# Side-chain edits in a minibinder against a UspA domain-containing protein

The starting design was a 94-residue helical minibinder directed at a UspA domain-containing protein from Pseudomonadota. All structures and binding effects described here came from computation, and none was measured in an experiment.

Target sequence: MAYKTILVHCDASKNVAHRLGVAAELAQQQGAHLVGFHARPPFQTPVFFDGGFPMDDFFKSYEASVKADLSVALAAFEKATKGRHLSTEWRVVDGFVENDLPVQARYADLLVLGQTDPESTLPTPTDLPEAVAIASGRPVLVVPHIGVTAAPGKTVLLCWNASRESARAATDALPLLKAAAKVIVLAIDAKSSPAGHGAEPGADAATWLARHGVKVTVQRDVAADTDVGATILSRAADHAVDLIVMGLYGHSRMREMVLGGASRTLLGSMTVPVFMAH

Starting design: HFSRYERRRMREIARLQEKIKDEIREMFRLLREYPGLEIENEDLREMYHLLWEGQRTDDLEEQIEIYRKLRRLLKKILRKLRKQRRREERRRRQ

Structure prediction before any mutation:
Amino acid sequence: MAYKTILVHCDASKNVAHRLGVAAELAQQQGAHLVGFHARPPFQTPVFFDGGFPMDDFFKSYEASVKADLSVALAAFEKATKGRHLSTEWRVVDGFVENDLPVQARYADLLVLGQTDPESTLPTPTDLPEAVAIASGRPVLVVPHIGVTAAPGKTVLLCWNASRESARAATDALPLLKAAAKVIVLAIDAKSSPAGHGAEPGADAATWLARHGVKVTVQRDVAADTDVGATILSRAADHAVDLIVMGLYGHSRMREMVLGGASRTLLGSMTVPVFMAH
Amino acid sequence: HFSRYERRRMREIARLQEKIKDEIREMFRLLREYPGLEIENEDLREMYHLLWEGQRTDDLEEQIEIYRKLRRLLKKILRKLRKQRRREERRRRQ
Repeated sequence: MAYKTILVHCDASKNVAHRLGVAAELAQQQGAHLVGFHARPPFQTPVFFDGGFPMDDFFKSYEASVKADLSVALAAFEKATKGRHLSTEWRVVDGFVENDLPVQARYADLLVLGQTDPESTLPTPTDLPEAVAIASGRPVLVVPHIGVTAAPGKTVLLCWNASRESARAATDALPLLKAAAKVIVLAIDAKSSPAGHGAEPGADAATWLARHGVKVTVQRDVAADTDVGATILSRAADHAVDLIVMGLYGHSRMREMVLGGASRTLLGSMTVPVFMAH
Repeated sequence: HFSRYERRRMREIARLQEKIKDEIREMFRLLREYPGLEIENEDLREMYHLLWEGQRTDDLEEQIEIYRKLRRLLKKILRKLRKQRRREERRRRQ
């Protein structure tokens, strides 16, 4: 099965082209309809502005600013899709991205968005990738803000800890995993509890993947809970991985799954795209 | 019913709000008087975002931090506009 609808977040960020290139290439490879989504934050009058304040100038300046951002985002989307023979759609809502993006993502198979850029002046919440993955029920592909050298998905690292979340991520990623030249299942045992899985959980996952036509191998590792993210990044480098697939544990649990702290490490230090599902 | 600490912080917020209004009024006064002056969209976007966050926040200390950041931004914007105005005034006198 292939993805049929891919949603990509389009803002006025200087690095938006990186995620747009990844999304457009993936949509072309999967034969998917690509939706570019832009949120325009609504105008809000500060409560401490009084009747002597030049509200008309204030509102007109705001409208011009929002219009300029929309134009930049649309131009970037059109540039990334031009000449690709893609089915595309441009979608704009008046709303805050953290409220509206999860709703839009529910009508897609995959959302593509960017790693938070610490130098950005855009009002995007720093936890947007996690928040959307949890609130939407759809997987998110997070693209490094510094970009990628090639389209991801040739050599994939699947992080497996036998949780519901890792099973969801593997299932949601199947179109990517089936297309990959190589998939490595990385089973990481915690040092404090190294036998937390069944007898051969990485091997069982690989057997399931192989039945889906995935070209898969297994690697097992042991790391302290605080080192899981660094271990994932190290193994991704060791295998020249261009995509990491992992489960994302919900905030309402008492602790994140074994790889939960790893999600924070990866989103802060990622060198390749990260596919996350809750 | 507010504590002595809370009333002191609320007075600081009101003082910051008055300065913010004055700075934004001056910003628009300059733009009206000198239509060739420009504000970078990045700065305008940040200004609107900080205004929204400041009025949404319940934490008095966080609100003060946001308004102080907004004042620093507005001072930067005004400095840039005044630099542009000086260039425009030289051009008109030649």

On binder helix 1, Q17, I20, K21 and I24 gathered around a target loop bearing F48, F49 and F53, while K21 and R25 formed salt bridges with its D50. Binder F28 lay against the target helix at D57, F58 and S61, and binder R32 paired with D57.

On helix 2, Y48 met target F58, S61 and Y62, and N41 and R45 engaged target D69. Binder L51, W52 and Q55 covered the stretch from target Q44 to F49, with W52 also reaching F96. Helix 3 contributed Y67, beside target F48.

Each variant carried edits to the binder and was compared with the baseline, the best design up to that point.

## 1. Variant E46F, Q55D

E46F and Q55D together strengthened predicted binding. Binder E46 had only grazed target T121, whereas the phenylalanine ring rested against it. D55 preserved the glutamine's contact with target P46 and its hydrogen bond to the V47 backbone, and fitted more closely against V47. Better packing at either site may have outweighed the loss of two contacts, binder I24 with target F58 and binder R45 with target P123. Both edits entered the baseline.

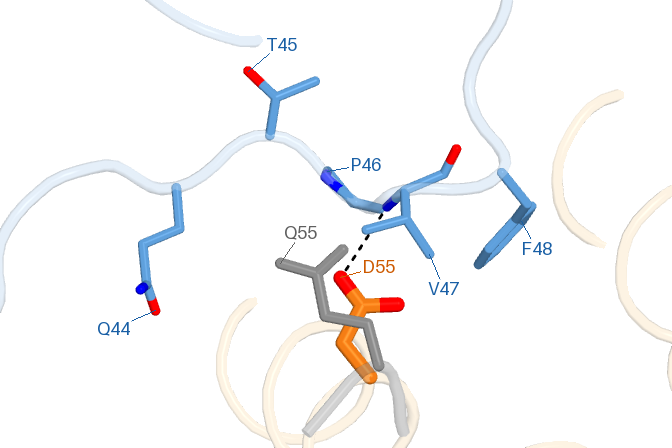
Binder Q55D near target P46, V47 and F48, with the old side chain in gray, the new one in orange and target residues in blue. Here and below, any dashes link polar atoms that lie close in one sampled model; the text follows the consensus of the predictions, so the two can differ.

## 2. Variant Q17N, H49K, D55F

With Q17N, H49K and D55F, predicted binding was essentially unchanged. The shorter N17 largely withdrew from target F48. F55 still lay against target P46 and V47, but its ring could not supply the backbone hydrogen bond. Meanwhile, K49 retained the histidine's contact with target P123 and added hydrogen bonds to the backbone of S120 and L122. Gains and losses may have cancelled, and the baseline stood.

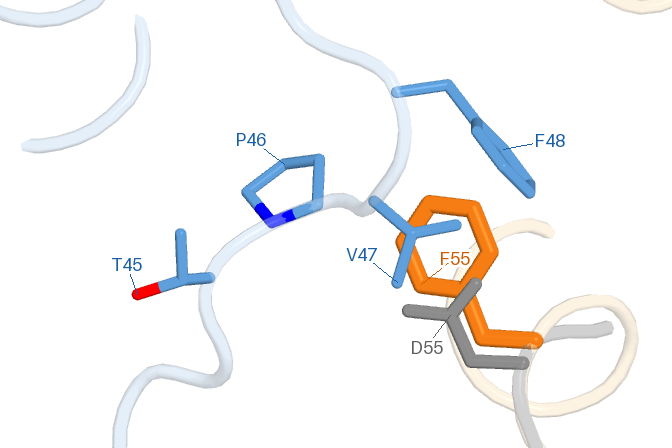
Binder D55F beside target P46, V47 and F48.

## 3. Variant H49N, R56K

H49N and R56K made no appreciable difference to predicted binding. Asparagine sat against target P123 much as histidine had. Binder R56 had been only marginally in touch with target F96, so little was given up when K56 made no lasting contact. Neither edit was kept.

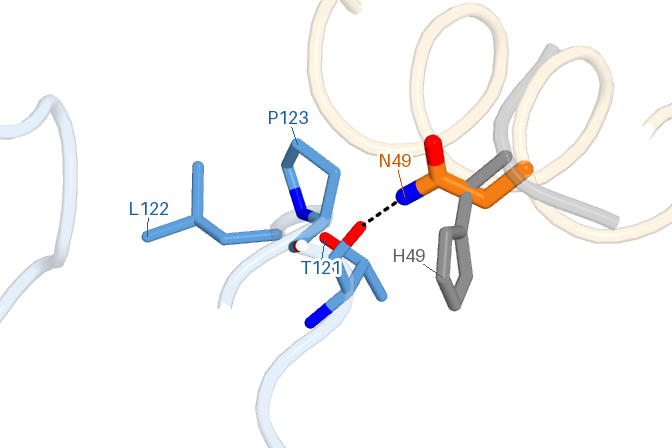
Binder H49N beside target T121, L122 and P123.

## 4. Variant F28Y, F46Y, M47K

Predicted binding weakened with F28Y, F46Y and M47K. Both tyrosines kept the partners of the phenylalanines they replaced: target D57, F58 and S61 for position 28, and target T121 for position 46. K47, like the methionine, only brushed target F58. Binder Y48 lost its hydrogen bond to target S61, but the contacts otherwise explained little. Placing hydroxyls and a charge near nonpolar surface may have carried a desolvation cost.

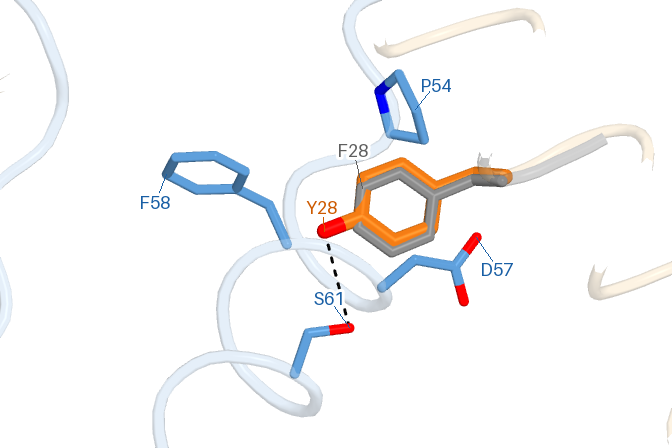
Binder F28Y near target D57, F58 and S61.

## 5. Variant E42K, R45V, D55G

The combination of E42K, R45V and D55G made predicted binding much weaker. The binder could not be placed reliably, so only the former contacts offered clues. Binder E42 had formed a salt bridge with target K14, which a lysine would tend to repel. Binder R45 had paired with target D69 and hydrogen-bonded to T121, neither of which a valine side chain can do. Glycine removed the side chain facing target P46 and V47 and may also have loosened the helix.

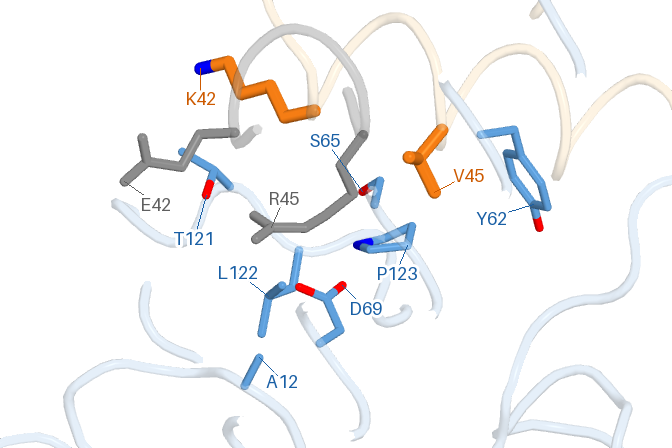
Binder R45V and E42K in the region of target D69, T121 and L122.

## 6. Variant R25I, R45K, Y48V

R25I, R45K and Y48V produced a large drop in predicted binding, and the binder moved on the target. I25 gave up the arginine's salt bridge with target D50 and its contacts with F53 and P54. K45 still paired with target D69 but lacked the hydrogen bond to T121. V48 found nonpolar partners in target F43, F58, Y62 and F96, yet made none of the tyrosine's hydrogen bonds. The added hydrophobic contacts apparently could not replace these polar anchors.

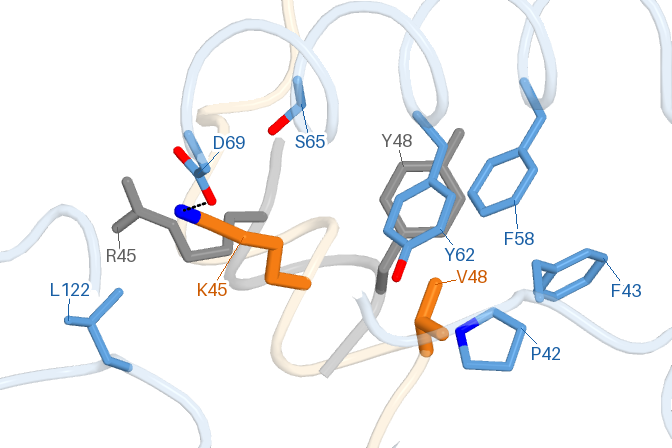
Binder Y48V and R45K among target F43, F58, Y62 and D69.

## 7. Variant K21S, Y48K

After K21S and Y48K, predicted binding was far weaker, and no dependable binding arrangement emerged. Binder K21 had lain along target F48, F49 and F53, bonded to the F48 backbone and paired with D50. Serine is uncharged and probably too short for those roles. At binder position 48, a flexible, charged chain replaced the ring that had fitted against target F58 and Y62. Either edit could have been responsible.

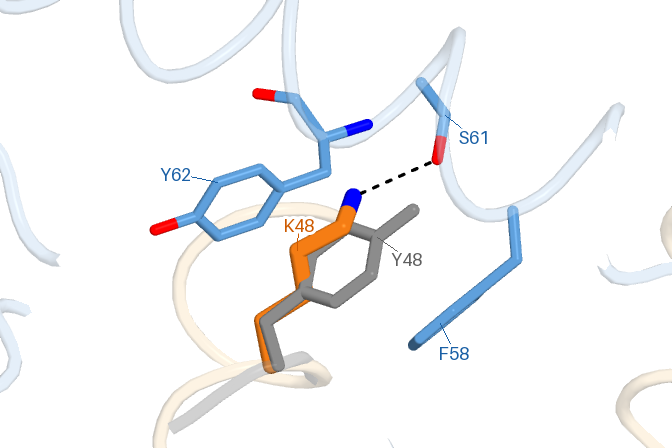
Binder Y48K beside target F58, S61 and Y62.

## 8. Variant F28R, E42D

F28R and E42D sharply weakened predicted binding. R28 touched target P54 and D57 but abandoned F58 and S61, which the phenylalanine had covered. D42 kept the glutamate's charge but, one carbon shorter, no longer paired with target K14. The binder also settled in a different position, and its R25 lost hold of target D50 and F53. This suggested that side-chain shape and reach mattered as well as charge.

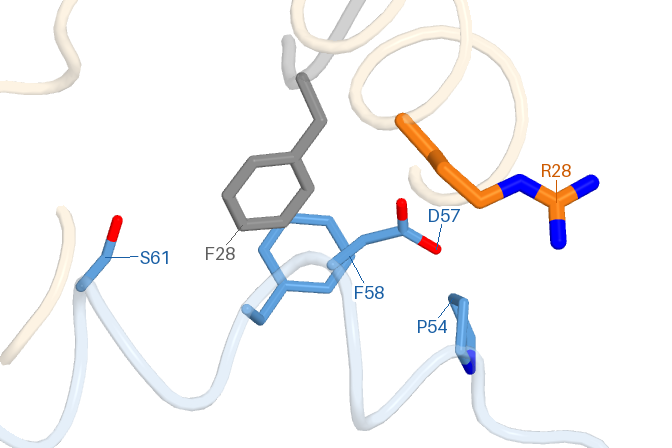
Binder F28R near target P54, D57, F58 and S61.

## 9. Variant R25G, Y48S, R56E

For R25G, Y48S and R56E, predicted binding was much weaker. Glycine left none of the contacts that binder R25 had made with target D50, F53 and P54. The small S48 touched target F43 and Y62 but lost F58, S61 and the tyrosine's hydrogen bonds. As the binder repositioned, its K21 also parted from target D50. E56 made no persistent contact, but that position had been peripheral already, so the other two edits were likelier causes.

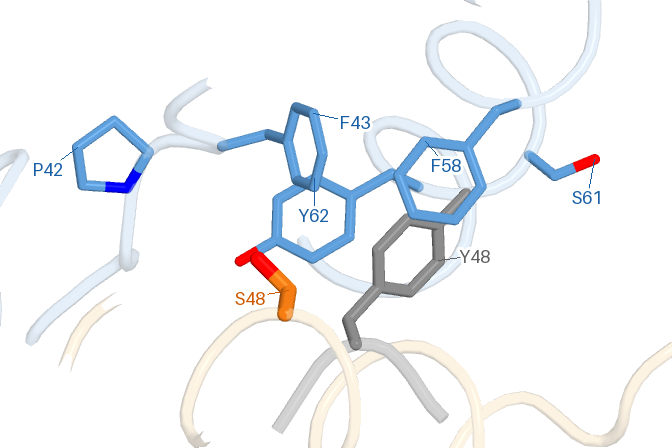
Binder Y48S among target F43, F58, S61 and Y62.

## 10. Variant R45Q, Y67F

R45Q and Y67F gave weaker predicted binding. Q45 stayed next to target D69 and hydrogen-bonded to S65, but the arginine's salt bridge and its links to target T121 and L122 were gone. F67 met target F48 as the tyrosine had. The contacts therefore pointed to position 45, although the two edits were not separated.

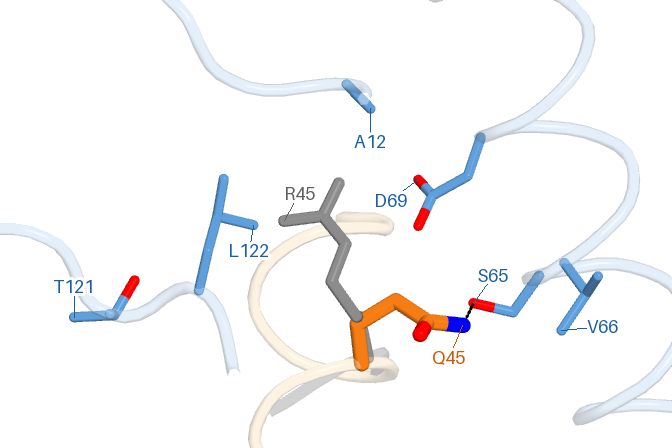
Binder R45Q near target S65, D69, T121 and L122.

## 11. Variant Q17W, R25G

Q17W with R25G weakened predicted binding greatly. The bulky W17 lay against target F53 instead of F48, and binder I20 and K21 also lost their contacts with target F48, including the backbone hydrogen bond. G25 kept only a faint contact with target P54, with no salt bridge to D50. Together, the edits seemed to undo much of helix 1's grip on this loop.

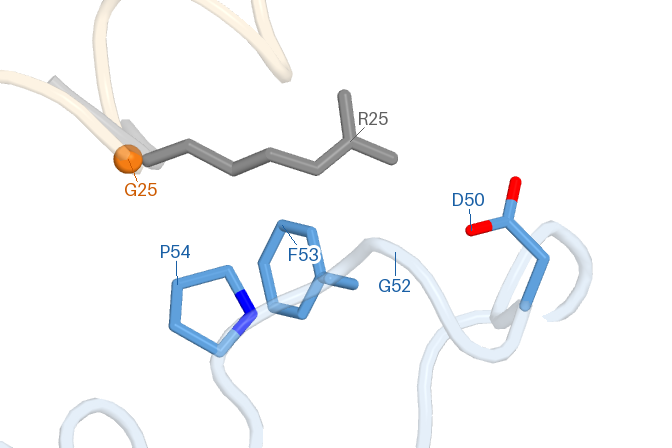
Binder R25G beside target D50, F53 and P54.

## 12. Variant E42Q, F46T

The E42Q and F46T variant had weaker predicted binding. Glutamine has about the reach of glutamate but no charge, and the salt bridge with target K14 disappeared. The smaller T46 scarcely reached target T121, where the phenylalanine had rested. Both losses were plausible contributors.

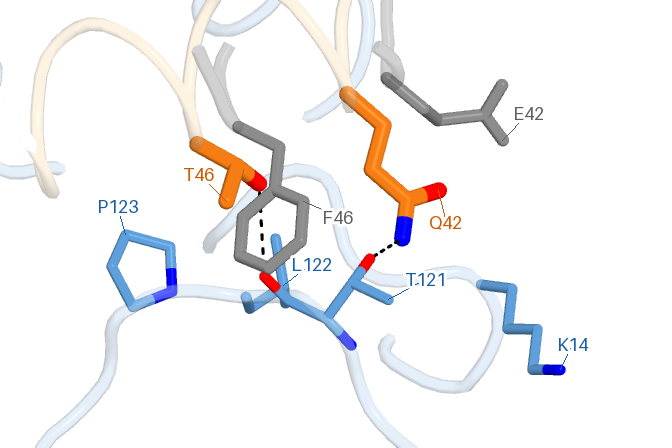
Binder E42Q and F46T near target K14, T121 and L122.

## 13. Variant R25Y, H49A

R25Y and H49A left predicted binding weaker. Y25 kept the arginine's contact with target P54 but lost F53 and the salt bridge to D50. A49 still touched target P123, as the histidine had. Since position 49 had accepted other residues, the missing arginine was the more likely cause.

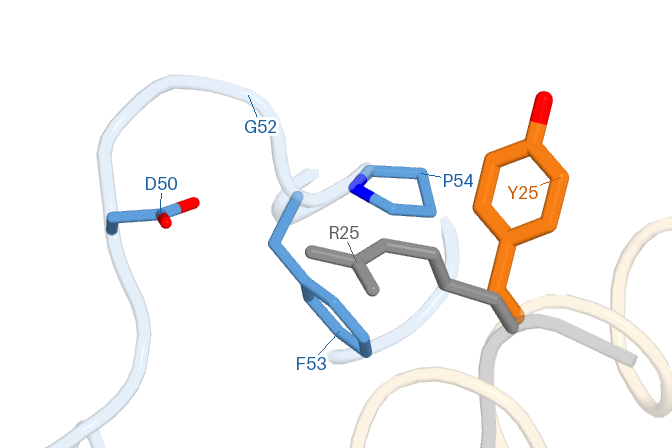
Binder R25Y beside target D50, F53 and P54.

## 14. Variant Y48H, H49N, E53Q

With Y48H, H49N and E53Q, predicted binding was stronger. H48 kept a ring against target F58, S61 and Y62, along with hydrogen bonds to S61 and the Y62 backbone. The tyrosine's bond to the F58 backbone was lost, as was the bond from binder N41 to target S65. N49 stayed beside target P123 and added a hydrogen bond to the L122 backbone. Binder position 53 made no sustained contact before or after.

H49N had brought neither that bond nor a gain in variant 3. The smaller ring at position 48 may have let helix 2 seat differently, but no single edit could be credited. All three were kept.

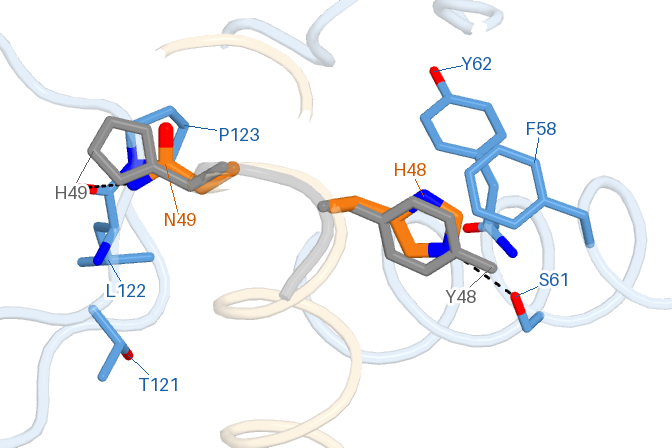
Binder Y48H and H49N near target F58, S61, Y62, L122 and P123.

## The best design and the target's preferences

Variant 14 was the best design overall. It carried E46F, Y48H, H49N, E53Q and Q55D, had a confidently modelled interface, and was predicted to bind more strongly than the starting design.

Final design: HFSRYERRRMREIARLQEKIKDEIREMFRLLREYPGLEIENEDLRFMHNLLWQGDRTDDLEEQIEIYRKLRRLLKKILRKLRKQRRREERRRRQ

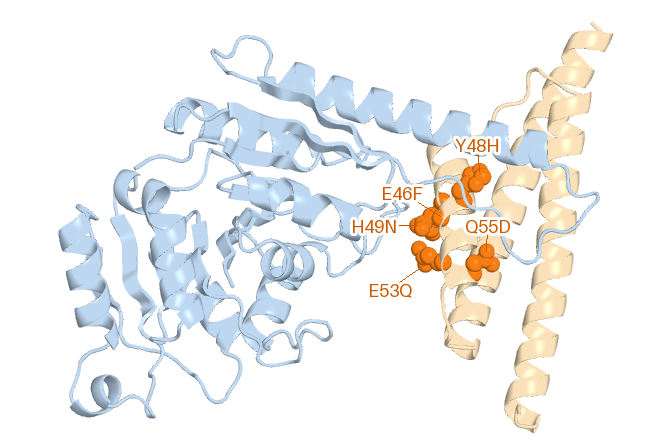
The whole final complex, with the target in pale blue, the binder in pale orange and side chains that differ from the start as orange spheres.

Because edits always came in groups, preferences at individual positions remained inferences. The predictions favored a nonpolar core over target F48, F49, F53 and F58, supplied by binder I20, I24, F28 and L51, with W52 beside target F96. At binder position 48, they favored a ring able to hydrogen-bond, histidine or tyrosine, over valine, serine or lysine.

Around this core, they favored long, complementary charges: binder K21 and R25 for target D50, R45 for target D69, and E42 for target K14. Phenylalanine at binder position 46 suited target T121, while polar residues at 49 and 55 could bond to exposed target backbone. Positions 49 and 56 appeared comparatively tolerant.

The predictions argued against shortening, neutralizing or reversing the charged anchors, replacing the binder's F28 or F46 with more polar residues, and placing a bulky residue at position 17 beside the target's aromatic loop.